# Fitting a minibinder to a fungal PAS domain

How can a small protein cover greasy side chains while accommodating the polar groups among them? That is the problem on this PAS domain-containing protein from Gigaspora rosea, where helices and strands form a chemically mixed surface. Every structure and effect on binding here is a computed guess, presumably a sensible one, and not a measurement.

Target sequence: MSSPLMMLSKSENSNFIDLVYNFDWSSTPLGSMDSWDPVLKNATNLCLKTEFPMCMFIDPSNWIILHNKAFVPLIKRTEPALGKRTKDYWPDIYAIYHNVEFNRITTTGKGLYYKDRQHRNGYDEETYSSYTLSPIFKSDATICAICCLAQETTQQDLNTRRLKLLEEFDHLTSS

Starting binder, 73 residues: MTEAEKERKRIKERRAQLIAILSILKIHYSFDLNNTKANGLENNPQQQMIARFFRRLIAKTQKAIAELDAKLA

In silico complex, binder last:
Amino acid sequence: MSSPLMMLSKSENSNFIDLVYNFDWSSTPLGSMDSWDPVLKNATNLCLKTEFPMCMFIDPSNWIILHNKAFVPLIKRTEPALGKRTKDYWPDIYAIYHNVEFNRITTTGKGLYYKDRQHRNGYDEETYSSYTLSPIFKSDATICAICCLAQETTQQDLNTRRLKLLEEFDHLTSS
Amino acid sequence: MTEAEKERKRIKERRAQLIAILSILKIHYSFDLNNTKANGLENNPQQQMIARFFRRLIAKTQKAIAELDAKLA
Repeated sequence: MSSPLMMLSKSENSNFIDLVYNFDWSSTPLGSMDSWDPVLKNATNLCLKTEFPMCMFIDPSNWIILHNKAFVPLIKRTEPALGKRTKDYWPDIYAIYHNVEFNRITTTGKGLYYKDRQHRNGYDEETYSSYTLSPIFKSDATICAICCLAQETTQQDLNTRRLKLLEEFDHLTSS
Repeated sequence: MTEAEKERKRIKERRAQLIAILSILKIHYSFDLNNTKANGLENNPQQQMIARFFRRLIAKTQKAIAELDAKLA
């Protein structure tokens, strides 16, 4: 059993990252991660490491779900989403919204932005949610995934996390 | 594998990494711009500074990709 100090030295995000990498992707239409396009593999790694809620819908023929830990609270179901087809996991939402949205993105090559309503939790705390849907292009300019970036937090928290993200990416680009 | 082949492989691997970085940066930038507009914060100095940081880093990443493309040509 890990000591409390050992658990504090590990992030819960690291445990979720291991869950995604150990997931049986070969049982999905995507195949094992070793077979994935290098741009897709790198984008997946960046998505998994960020504190912003992100969900990828991979492969236009299948729209397979892969999300980071921060996105978990936004999934309003108890069944695991990882590795499922979007059409199968959210059939009603897919039929009404995702099918049209994903088709528009794949035909135009441009992302979409939606502002959700403000709502309060059971302790009268204000939350904000809004999201983008953006295509991820491979080096050959074909779309390999659509990425949802969602946020349910205050503007102050957004700014702080944006600066942290930018500094981290500046380091990655410089290395 | 020859030294030339090893170097070309390293360049291709770094290029794929930078393309992914650029994609994720553009996604976050797009969210930030839309969120700033939706909340009426276009004249807020901190939002303007964040937007400039995004633009500078995107440009830096694009330049790095172009330099690798030249090496692969």

Each mutant is compared with the baseline, the best design so far. Target residues are labelled as such, and all others belong to the binder.

## The binder's two helices

Q: What does R15Y/L25R/F54Y do to the starting design?

A: It ranks far worse, and no reliable bound structure emerges. In the baseline, L25 on helix 1 rests on target F169, F54 on helix 2 meets target R162 and L166, and R15 grazes target S139. Putting a charge against target F169 may be costly, but the swaps cannot be separated here.

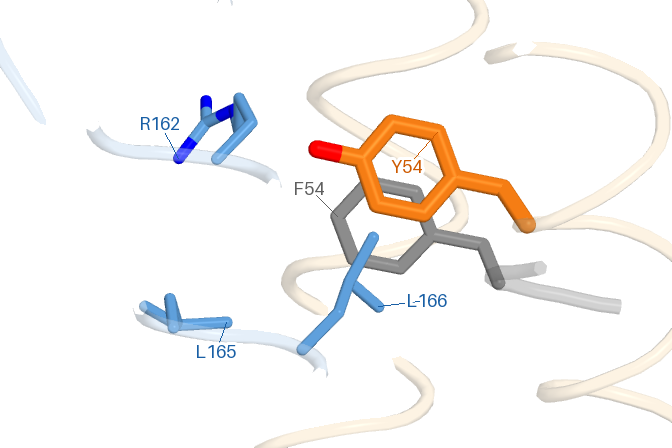
F54Y overlaid on the earlier design's pose, with the old side chain gray, the new one orange, and target R162, L165 and L166 blue. Throughout, dashed lines are the polar contacts of just the one model drawn; a bond that most other predictions lack is treated as absent in the text.

Q: How does I21Q/N35E/L57I fare?

A: Computed binding goes up, and this becomes the baseline. Q21 keeps isoleucine's contacts with target L46, F169 and L172 and adds a hydrogen bond to target T173, suggesting that glutamine suits a greasy patch with a polar rim. Position 35 moves its hydrogen bond from target Q155 to target Y113, while I57 keeps leucine's partners. No swap earns sole credit.

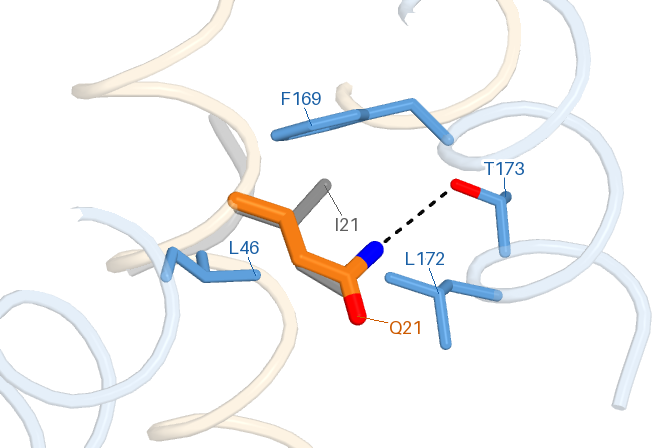
I21Q among target L46, F169, L172 and T173.

Q: What about Q21W/S23V, both on helix 1?

A: The calculation strongly disfavors it. V23 gains packing against target I136, but W21 loses the hydrogen bond to target T173, and R14 loses its bonds to the backbone of target T173 and S175. Tryptophan's bulk may disturb this end of the interface.

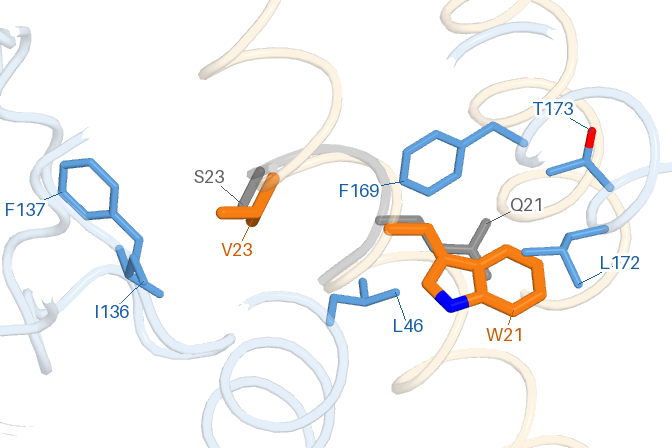
Q21W/S23V with target L46, I136, F169 and T173.

Q: Where does F31H/K60R rank?

A: It ranks worse. F31 lies across the target's strands; histidine adds hydrogen bonds to target S130 and R162 but loses target Y113. R60 preserves lysine's salt bridge to target D170. The new polar bonds may not repay the loss of a hydrophobic ring.

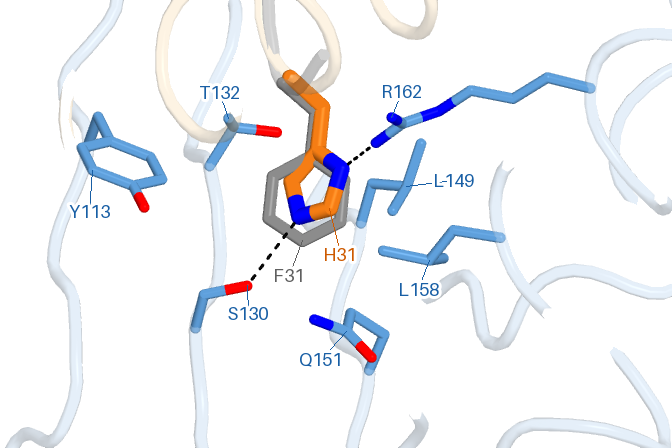
F31H with target Y113, S130, L149 and R162.

Q: Does Q17E alone change anything?

A: It is predicted to be tolerated, ranking about the same, and the baseline stays. Either side chain leans on target N42, so the added charge seems to matter little.

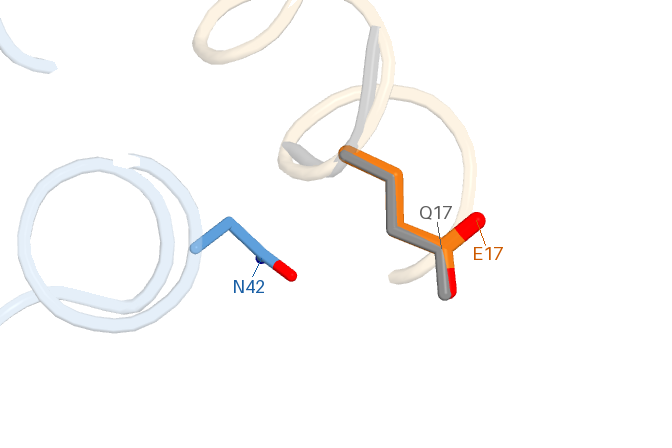
Q17E beside target N42.

## Helix 1 and the target's strands

Q: What follows from the aromatic swaps A20Y/L25F/I27Y?

A: Computed binding drops sharply, and the binder cannot be placed with confidence. In the baseline, little A20 sits against target V39, N42 and A43, L25 against target F169, and I27 against target S134, C147 and L149. The rings may not all fit.

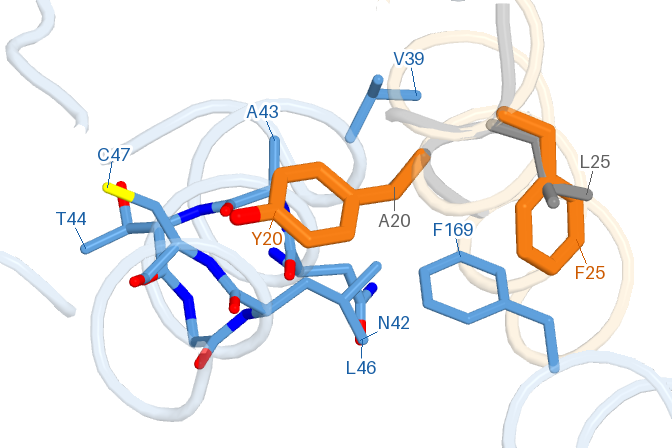
A20Y/L25F overlaid on the earlier design's pose, near target V39, N42, A43 and F169.

Q: And from the polar swaps F31Q/F53H/I57N?

A: They are predicted to be very damaging. Q31 forms hydrogen bonds but covers less of the strands, H53 only brushes target L163 and L166, and N57 loses target F169 and D170. Reduced hydrophobic packing is a likely cause.

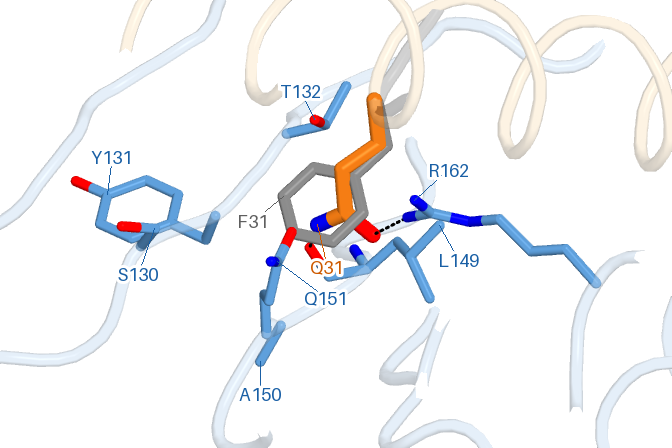
F31Q with target T132, L149 and R162.

Q: How does A16E/D32T compare?

A: This mutant ranks worse. E16 keeps target P38 and also reaches target V39, while T32 trades a salt bridge with target R162 for a hydrogen bond. A carboxylate beside nonpolar residues may be unwelcome, though either swap could be responsible.

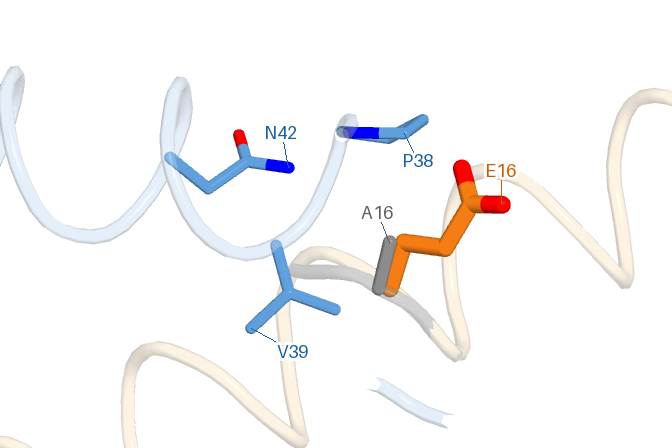
A16E near target P38, V39 and N42.

Q: What happens with Q21N/F31Q/N34K?

A: It is heavily disfavored, with no dependable bound arrangement. The swaps shorten the side chain that reaches target T173, remove the ring covering the strands, and put a charge where N34 meets target Y113. Any of these could contribute.

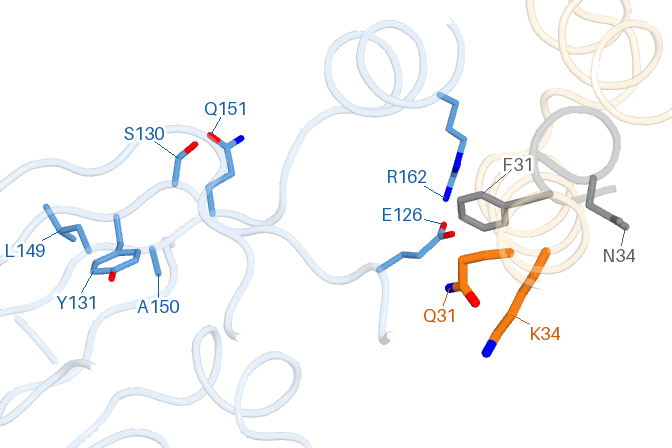
F31Q/N34K with target E126, Y131, L149 and Q151.

Q: What does R15Y do on its own?

A: It is predicted to be advantageous and joins the baseline. Tyrosine, like arginine, only skims target S139, so the contacts do not explain the gain. The earlier fall of R15Y/L25R/F54Y probably stems from its other swaps.

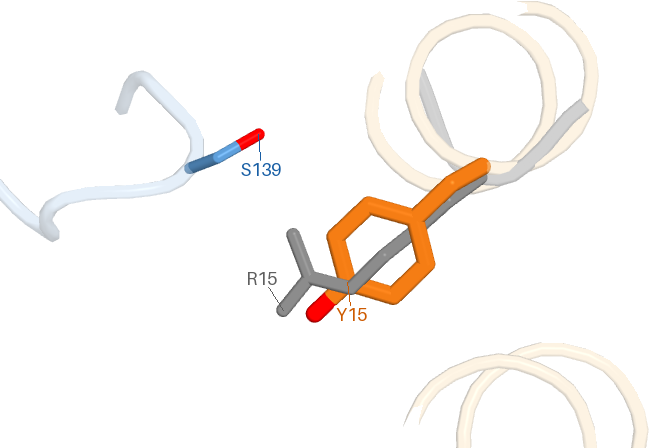
R15Y beside target S139.

## Along the target's C-terminal helix

Q: What is the effect of D32F/F53R?

A: Computed binding goes down steeply. F32 still touches target R162 but cannot form aspartate's salt bridge, and R53 largely gives up phenylalanine's packing on target L163 and L166.

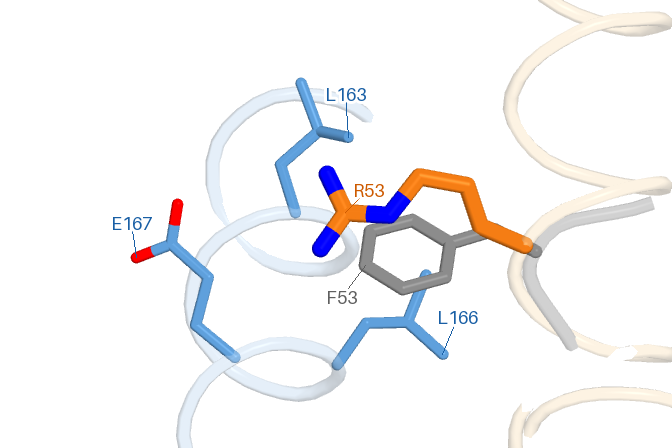
F53R near target L163, L166 and E167.

Q: What if the combination is S23Q/N34Y/F53R?

A: The ranking is essentially unchanged, and the baseline stands. R53 again makes scant contact, Y34 stays on target Y113, and Q23 gains a hydrogen bond to the backbone of target F137. Perhaps D32F drives the previous loss, or the companion swaps here offset a cost of F53R.

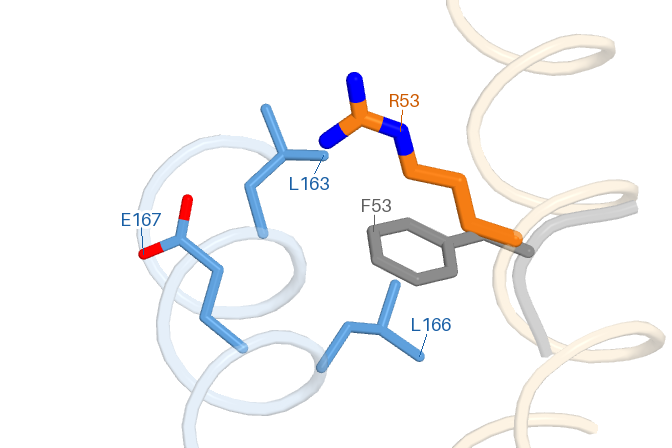
F53R in this mutant, with target L163, L166 and E167.

Q: How does F54Y fare by itself?

A: The calculation disfavors it. Both rings lie against target R162 and L166, so the contacts offer no clear reason why the added hydroxyl matters.

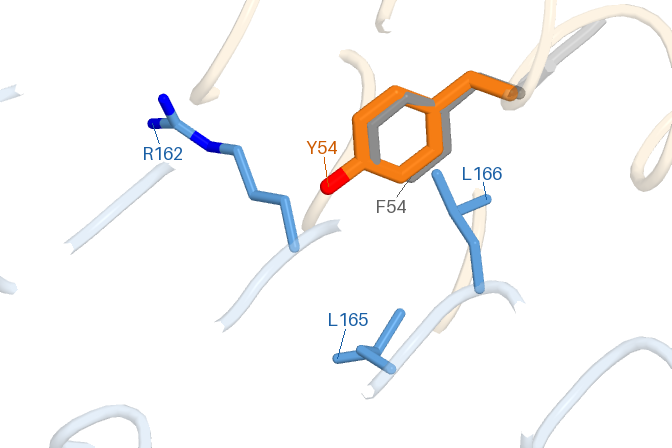
F54Y with target R162, L165 and L166.

## Across the helix and strand surfaces

Q: What comes of S23Q/D32S?

A: It ranks better and becomes the baseline. Where S23 hardly reaches the target, Q23 packs against target F137 and bonds to its backbone, a plausible benefit of a longer polar side chain. S32 touches target R162 without a salt bridge, so that bridge appears dispensable. Neither swap is tested alone.

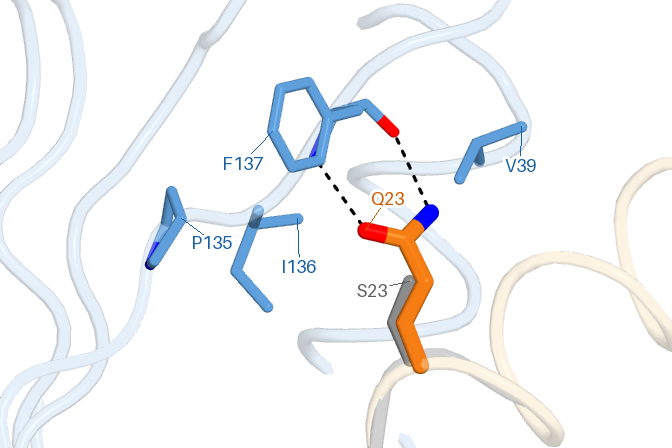
S23Q with target P135, I136 and F137.

Q: Where does A20W/Q21Y/M49F land?

A: It ranks far worse. W20 loses alanine's contacts with target N42 and A43 and meets target I136 instead, Y21 lacks the bond to target T173, and F49 stays on target L163. Crowding at positions 20 and 21 would fit the earlier aromatic mutants too.

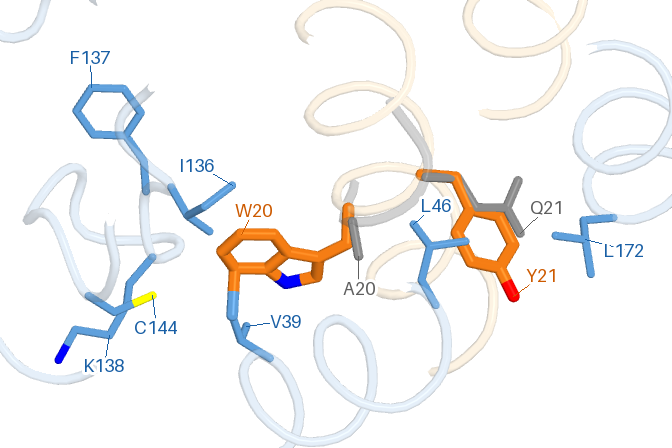
A20W/Q21Y with target V39, L46, I136 and L172.

Q: How about Q23W/I27W/N34L?

A: It is predicted to be severely damaging, and its placement is uncertain. The swaps remove the amide bonded to target F137, enlarge the residue facing target S134, C147 and L149, and alter a neighbor of target Y113. As with I27Y, a large ring may overfill the space.

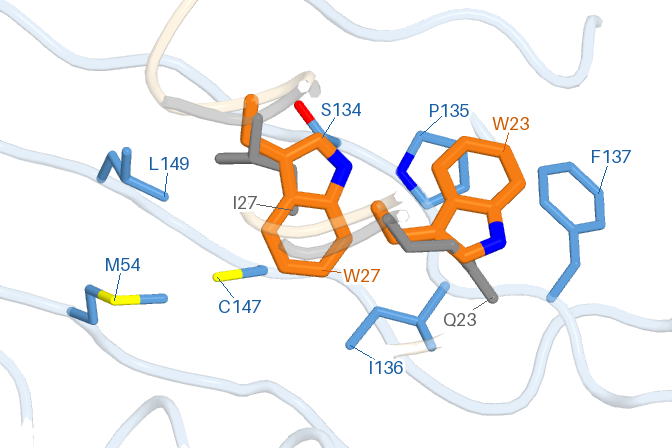
Q23W/I27W with target S134, F137, C147 and L149.

Q: What does F54Y do on the present baseline?

A: Computed binding holds about level, and F54 is retained. Tyrosine keeps target R162 and L166, while H28 gains contact with target M54. The swap's cost seems to depend on the surrounding sequence.

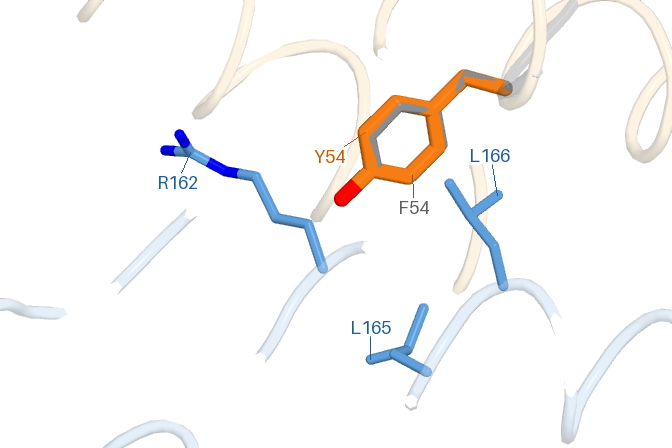
F54Y on this baseline, beside target R162, L165 and L166.

## The whole interface

The best design carries R15Y/I21Q/S23Q/D32S/N35E/L57I. It ranks far better than the start, and its interface is predicted with confidence.

Final sequence: MTEAEKERKRIKERYAQLIAQLQILKIHYSFSLNETKANGLENNPQQQMIARFFRRIIAKTQKAIAELDAKLA

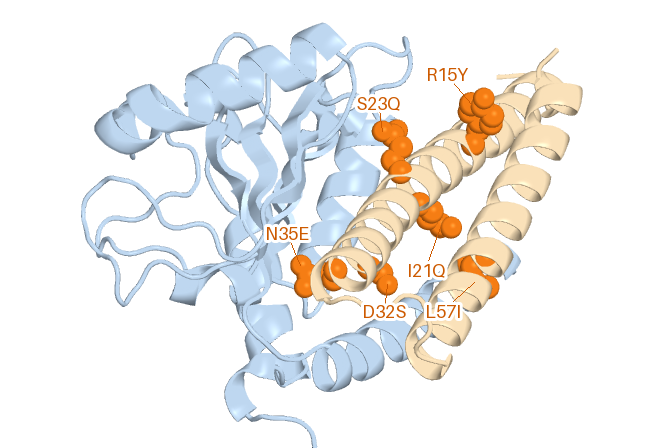
The final complex, with the target pale blue, the binder pale orange, and side chains that differ from the start as orange spheres.

The predictions favor a hydrophobic core: I24 and L25 against target F169, I27 and aromatic F31 on the strands, and F53, F54 and I57 around target L166. At its edges, they favor polar side chains long enough to reach a partner, with Q21 bonding to target T173, Q23 to the backbone of target F137, and E35 to target Y113 and Q155, while K60 pairs with target D170. Tyrosine is preferred at position 15 for unclear reasons, and small, polar serine is accepted at 32.

The calculation disfavors mutants with large rings at 20, 21 or 27, polar replacements for F31, or arginine or phenylalanine at 25, though all these warnings come from combined swaps. Overall, the predictions favor adding hydrogen bonds where the existing hydrophobic packing can be kept.